Shaping a minibinder against an antibiotic biosynthesis monooxygenase

A glutamate on one of the target's helices sits among hydrophobic side chains, with several arginines nearby. The target is an antibiotic biosynthesis monooxygenase from Actinomycetes, and the binder is an 87-residue minibinder of four helices. Every structure and change in binding described here is computed, not measured.

Target sequence: MSEQAPTVPSGHLRVMFFLTVEEEAQGRFLDAYDRICADVADVPGHLMDQVCQSLTDPGEWVITSEWRSTEDFLSWESGEGHRELAMPLVAETTSRRSLRFTVRRETRRKAGVR

Starting binder: SLSREERLRRIMEFLPQLRQLAYEYMAAGKLSEEKRAALEEVIRRVAEAQARPEVEFGRKILEELAAKLEKHGMFLASNMVYDILSQ

Backbone model:
Amino acid sequence: MSEQAPTVPSGHLRVMFFLTVEEEAQGRFLDAYDRICADVADVPGHLMDQVCQSLTDPGEWVITSEWRSTEDFLSWESGEGHRELAMPLVAETTSRRSLRFTVRRETRRKAGVR
Amino acid sequence: SLSREERLRRIMEFLPQLRQLAYEYMAAGKLSEEKRAALEEVIRRVAEAQARPEVEFGRKILEELAAKLEKHGMFLASNMVYDILSQ
Repeated sequence: MSEQAPTVPSGHLRVMFFLTVEEEAQGRFLDAYDRICADVADVPGHLMDQVCQSLTDPGEWVITSEWRSTEDFLSWESGEGHRELAMPLVAETTSRRSLRFTVRRETRRKAGVR
Repeated sequence: SLSREERLRRIMEFLPQLRQLAYEYMAAGKLSEEKRAALEEVIRRVAEAQARPEVEFGRKILEELAAKLEKHGMFLASNMVYDILSQ
């Protein structure tokens, strides 16, 4: 009936792509991100994507995404078109660190009730 | 900084993970010949390092592999090589 009460592992992949972006590059960085977002929105297994800026250190950024599986992400990341879209974004950064996680617990605000 | 023994221990912990990631990439989808060759070279170098743990791991070769993986947009793999290099 309802799927609200239990918290169960989804097994989804969470990717954290940490980046350093100097102030003068941030506009171009966000423009490049928007182009990647348009491309990834329809990729099989892609569930969400966000770019976030640190409130403590404005040069520190993270692009985080959730995927149904590691296989779906790796297929996209290694795909022929991804490199062409990613290179303009990466060119605006001075450091990059990519980490992967599996989702073990999750909760969400109930939509339709409010 | 870490002692030589501690560095080797950490490197030996990361190598199987890098090899596994390379296999996951290859299983996940169709790769260009260039990307497949880069991943196969990673697997070969990891196997060499695991077979001879007392030999200094080739830093320059790993740097070149990481740059190649990054150039192909395989950031998970390139970052794991950089983690090994940072030990």

Each step applies swaps to the best design so far. Step 1 is A22V, at a helix 1 alanine with no lasting target contact. The variant falls far short of the starting design in predicted binding, and no reliable complex emerges. Contacts do not explain this; branched valine may disturb the binder's own helix.

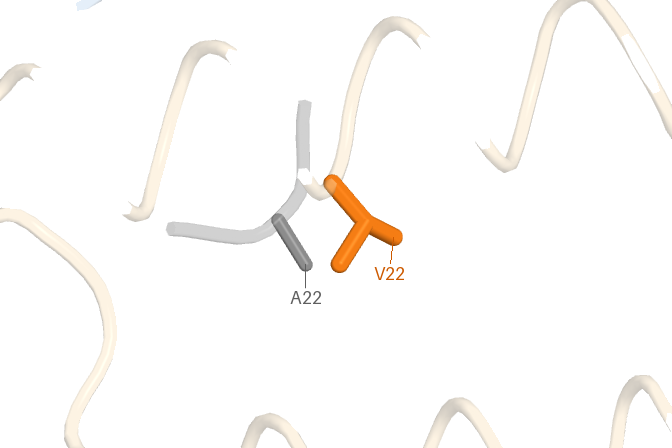
The A22V site, with no target residue near enough to draw; close-ups show old side chains gray, new ones orange and target residues blue. In every panel, a dashed line is a polar contact in that particular model; a bond that most other predictions lack is treated as absent in the text.

Step 2, E24H, replaces a helix 1 glutamate that forms a salt bridge with target Arg100. Predicted affinity falls sharply, and the binder's placement becomes uncertain. Histidine is mostly neutral, so losing the charge pair is the likely cause.

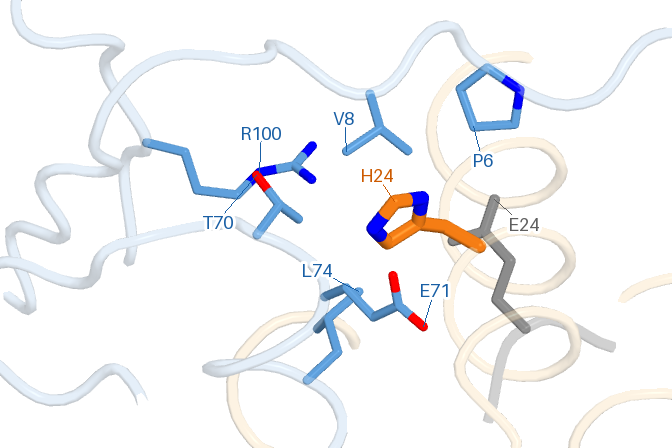
E24H near target Glu71, Leu74 and Arg100.

Step 3 combines A28N and M74K. Ala28 in helix 1 rests against target Glu71, Leu74 and Ser75, while loop residue Met74 grazes target Glu77 and Ser78. The modelled interaction becomes much weaker, with no dependable binding mode. Asparagine may crowd the alanine's niche, though either swap could be responsible.

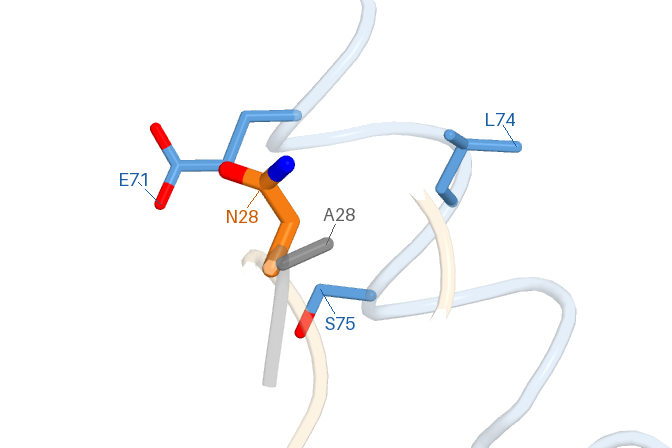
A28N, overlaid on the earlier pose, with target Glu71, Leu74 and Ser75.

Step 4 makes R44K, G58S and Y82E in helices 2, 3 and 4, where none of the old residues steadily touches the target. The prediction is better, and all three are carried forward. Only Glu82 reaches the target, brushing its Arg96. Charge attraction or a steadier helix 3 without glycine may help, but their effects cannot be separated.

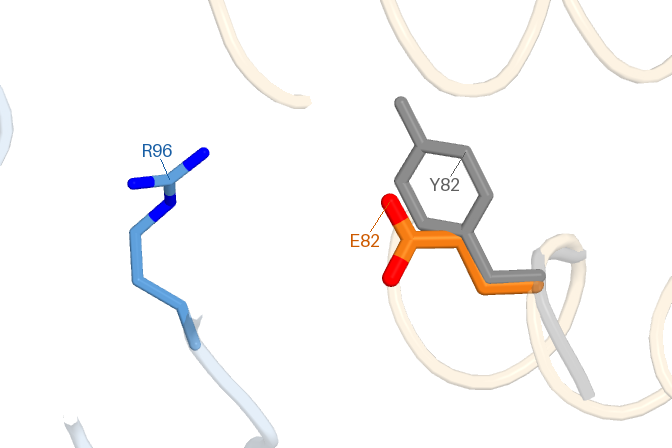
Y82E beside target Arg96.

Step 5 is K35W. This helix 2 lysine lies against target Ser78 and pairs with target Glu80, close to the like charge of target Arg83. The variant's predicted binding greatly underperforms the best design so far, and no convincing arrangement is found. A bulky ring probably suits this polar patch poorly.

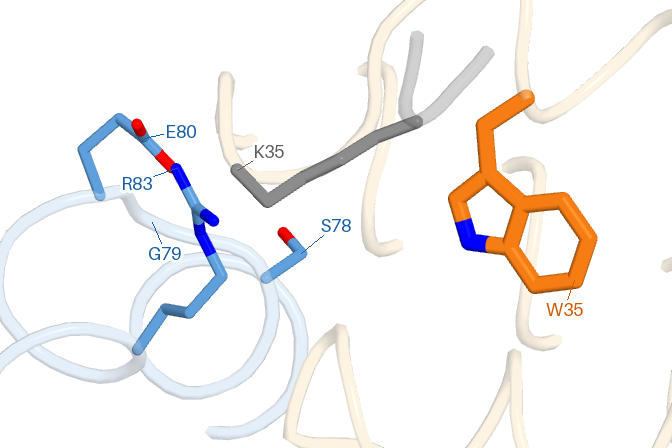
K35W, overlaid on the earlier pose, with target Ser78, Gly79, Glu80 and Arg83.

Step 6 pairs R4E, away from the interface in helix 1, with K71Q, at a helix 3 lysine that skims target Arg83 and Met87. Computed affinity rises, and both swaps are kept. Binder Gln71 and Glu70 now make backbone hydrogen bonds with target Arg83, and binder Phe75 packs against it. Binder Lys35 gives up its salt bridge and bonds to the backbone of target Gly79. Less positive charge facing an arginine-rich site plausibly helps, through either swap.

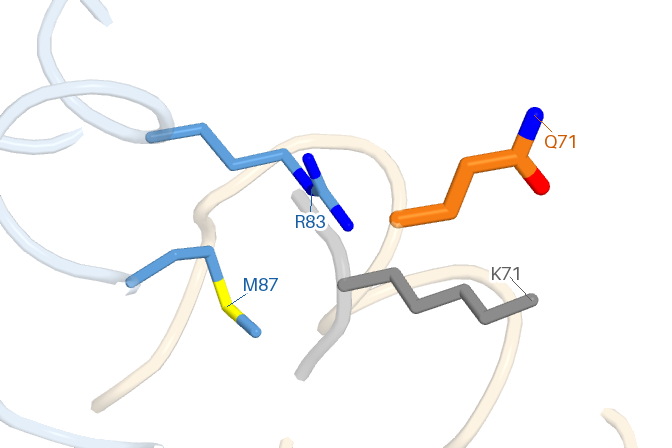
K71Q with target Arg83 and Met87.

Step 7, M74F, changes the loop methionine that lightly touches target Glu77 and Ser78. The predicted interaction is stronger, and the swap is kept. Phe74 lies against target Ser78, and binder Glu70 gains a salt bridge with target Arg96. The rigid ring probably offers a firmer packing surface than flexible methionine.

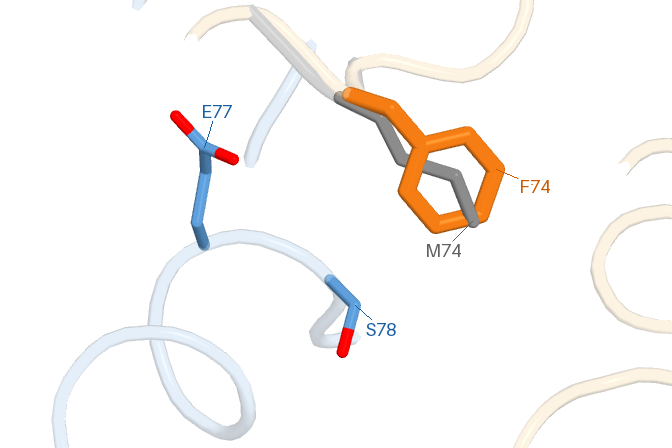
M74F with target Glu77 and Ser78.

Step 8 makes A28K, K35S and D83E. Ala28 nestles against the target's helix, Lys35 bonds to the backbone of target Ser78 and Gly79, and Asp83 in helix 4 meets target Arg97. The prediction is far worse, and the complex is poorly defined. Lysine may be too large at position 28, or serine too short at 35.

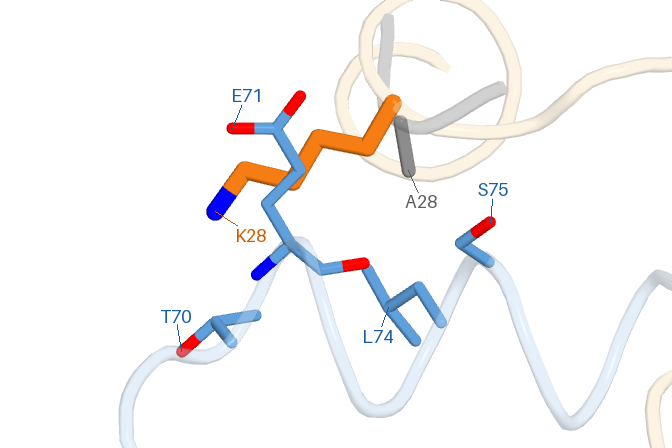
A28K, overlaid on the earlier pose, with target Thr70, Glu71, Leu74 and Ser75.

Step 9, E13K, reverses a helix 1 charge that has no steady partner on the target. Predicted binding roughly parallels the best design so far, and the swap is not kept. Binder Met80 now packs against target Ser98, but Lys13 stays clear of the target, which probably explains the tolerance.

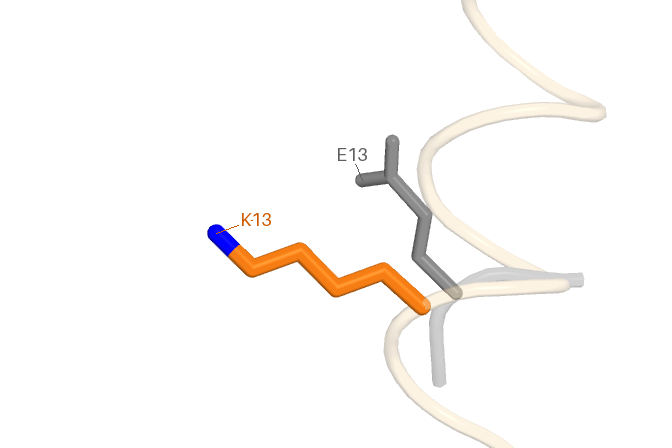
The E13K site, with no target residue near enough to draw.

Step 10 is G73H, at a loop glycine just touching target Glu77, His82 and Arg83. Predicted affinity drops steeply. His73 leans on target Arg83, but binder Glu70 loses its bond to that arginine, and binder Tyr25 and Lys35 also lose contacts. The loop may need glycine's small size or backbone freedom.

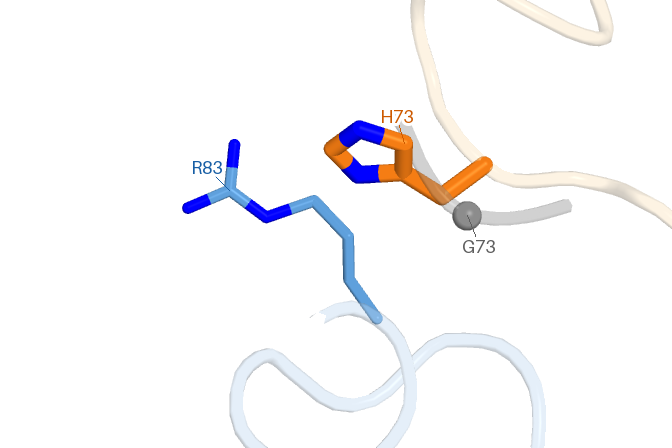
G73H beside target Arg83.

Step 11 alters loop residues with G29Q, G73E and F74N. Gly29 grazes target Ser75, Gly73 lies by target Glu77, and Phe74 covers target Ser78. The modelled interaction is much weaker, without a trustworthy placement. Lost glycine flexibility, neighbouring negative charges and the missing ring could each contribute.

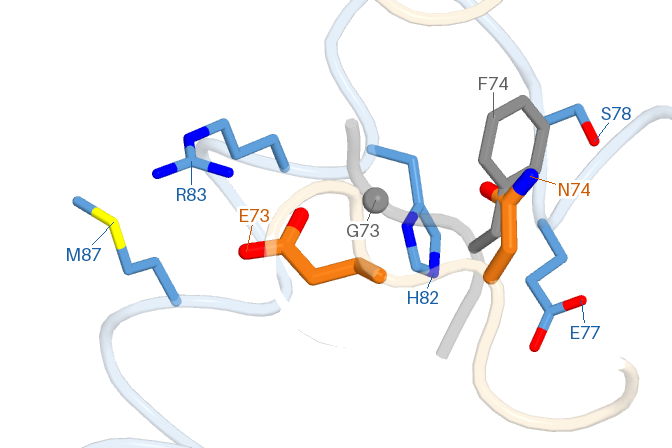
G73E and F74N with target Glu77, Ser78, His82, Arg83 and Met87.

Step 12 combines Y25R and D83E. Tyr25 in helix 1 packs against target Leu74 and Ser78 and hydrogen-bonds to target Glu77; Asp83 touches target Arg97. The computed result is far worse. Arg25 forms a salt bridge with target Glu77, as does Glu83 with target Arg97, but Arg25 also approaches target Arg100, and binder Leu21 and Ala28 lose packing. New charge pairs apparently cannot repay a looser fit along helix 1.

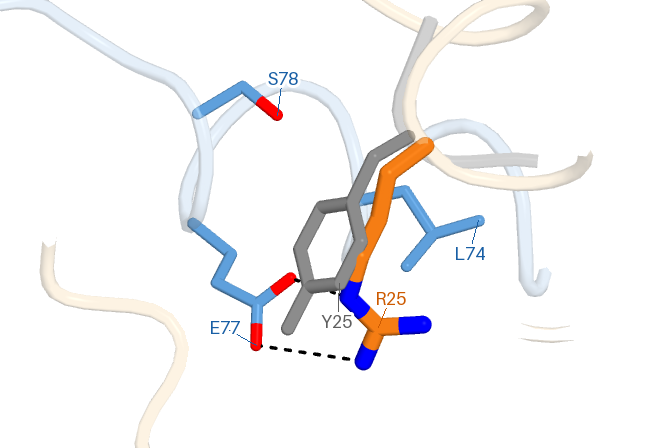
Y25R with target Leu74, Glu77 and Ser78.

Step 13 makes Y25F and F75D. Tyr25 bonds to target Glu77, while Phe75 in helix 4 sits among target His82, Arg83, Ala86, Met87 and Val90. Predicted binding trails the best design so far by a wide margin, and no reliable complex forms. A charge in that largely hydrophobic pocket is probably costly, although the lost tyrosine hydroxyl may matter too.

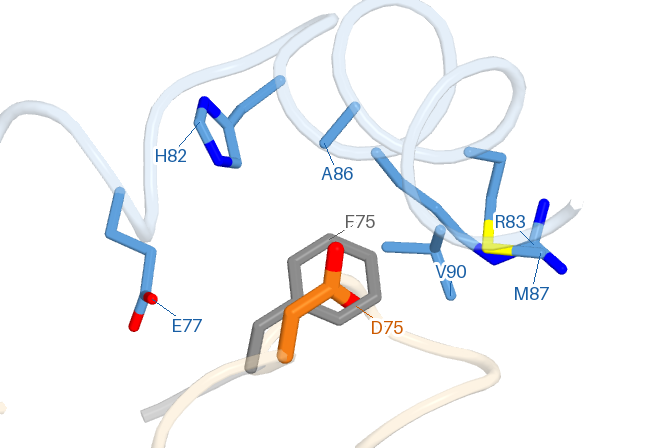
F75D, overlaid on the earlier pose, with target His82, Ala86, Met87 and Val90.

Step 14 brings G29H, L31Y and L76N. Loop residues Gly29 and Leu31 skim target Ser75 and Ser78 respectively; Leu76 in helix 4 meets target Phe73 and bonds through its backbone to target Glu77. Expected affinity falls heavily, leaving the docking uncertain. Polar asparagine may spoil a hydrophobic contact, or the larger loop residues may clash.

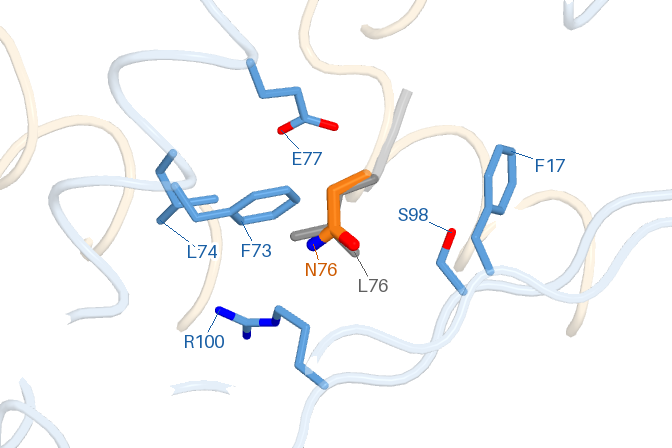
L76N with target Phe17, Phe73, Leu74 and Glu77.

Step 15, Y25N, replaces only the tyrosine spanning target Leu74, Glu77 and Ser78. The predicted interaction is far weaker, with no well-defined pose. Asparagine can hydrogen-bond but, like arginine earlier, lacks the aromatic ring that this surface seems to need.

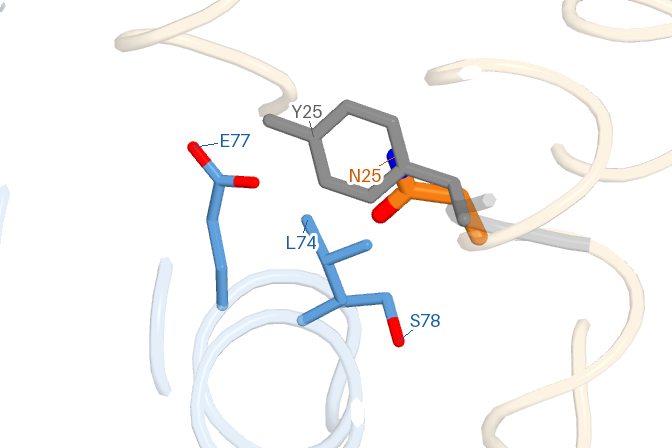
Y25N with target Leu74, Glu77 and Ser78.

Step 16 joins F74T and N79Q. Phe74 rests on target Ser78, and Asn79 in helix 4 lies along a target strand, hydrogen-bonding to its Arg96 and Ser98. The prediction is much worse, and the binder cannot be placed with confidence. The lost ring may be to blame, or glutamine may overreach its partners.

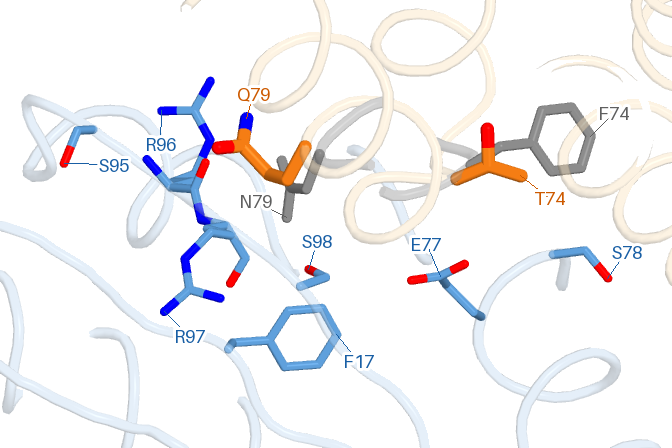
N79Q and F74T, overlaid on the earlier pose, with target Ser78, Arg96, Arg97 and Ser98.

Step 17 makes Q71K and M80L. Gln71 has a backbone hydrogen bond with target Arg83, and Met80 in helix 4 brushes target Ser98. In predicted binding, the variant lags far behind the best design so far. Both contacts survive, but binder Phe75 loses touch with target Val90. Repulsion between lysine and target Arg83 would fit step 6, though neither step isolates it.

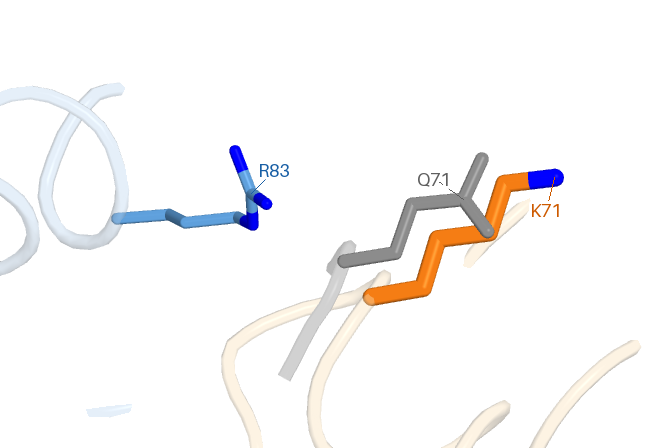
Q71K beside target Arg83.

Step 18 combines A28G and F75Y, at the alanine against target Glu71, Leu74 and Ser75 and the phenylalanine in the hydrophobic pocket. Computed affinity falls sharply. Gly28 trades packing for a backbone hydrogen bond with target Ser75, and Tyr75 no longer packs against target Arg83 or Met87. Either the missing methyl or the added hydroxyl could upset a close fit.

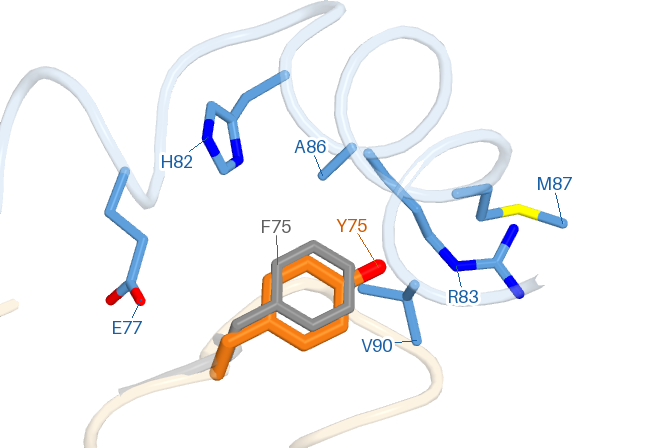
F75Y with target His82, Arg83, Ala86, Met87 and Val90.

Step 19, N79D, puts a charge in place of the asparagine bonded to target Arg96 and Ser98. The predicted interaction is weaker. Asp79 keeps the bond to target Ser98 and forms a salt bridge with target Arg96, but loses packing against target Arg97. The charge pair may not repay the cost of stripping water from a carboxylate.

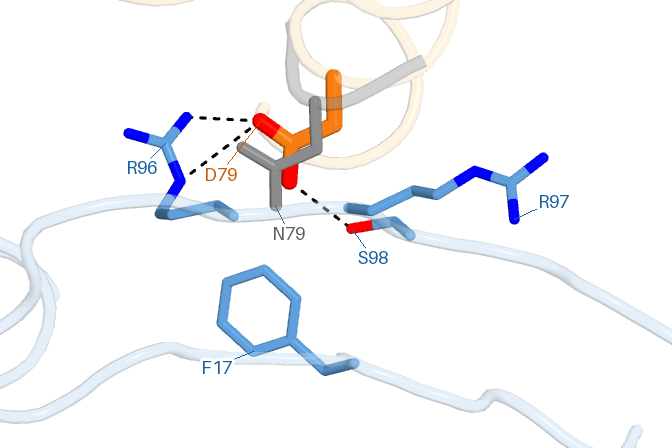
N79D with target Phe17, Arg96, Arg97 and Ser98.

The best design overall comes from step 7. It carries R4E, R44K, G58S, K71Q, M74F and Y82E, has a confidently modelled interface, and is predicted to bind far better than the start.

Final binder: SLSEEERLRRIMEFLPQLRQLAYEYMAAGKLSEEKRAALEEVIKRVAEAQARPEVEFSRKILEELAAKLEQHGFFLASNMVEDILSQ

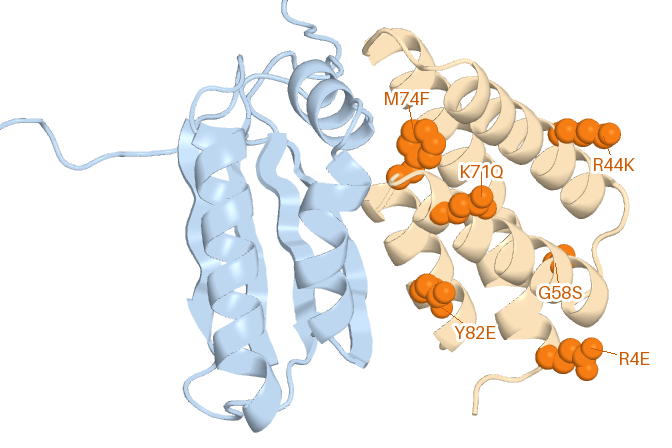
The final complex, with the target pale blue, the binder pale orange and side chains that differ from the start as orange spheres.

The predictions favor a binder that fits closely around target Glu77, bonding to it through Tyr25 and the backbone of Phe75 and Leu76. On helix 1, they favor tyrosine at 25 and alanine at 28 against target Leu74, with glutamate at 24 facing target Arg100. On helix 4, they favor phenylalanine at 75 in the hydrophobic pocket, leucine at 76 against target Phe73, and neutral asparagine at 79 along the strand. Binder Lys35, Glu70 and Gln71 supply polar contacts at the edge, while the loop does best with glycine at 73 and an aromatic ring at 74. The preferences at 28, 71, 75 and 76 rest on combined swaps and are less certain.

The changes to avoid, by the same predictions, are added bulk at binder positions 22, 35 and 73, probably positive charge near the target's arginines, and salt bridges gained at the expense of packing.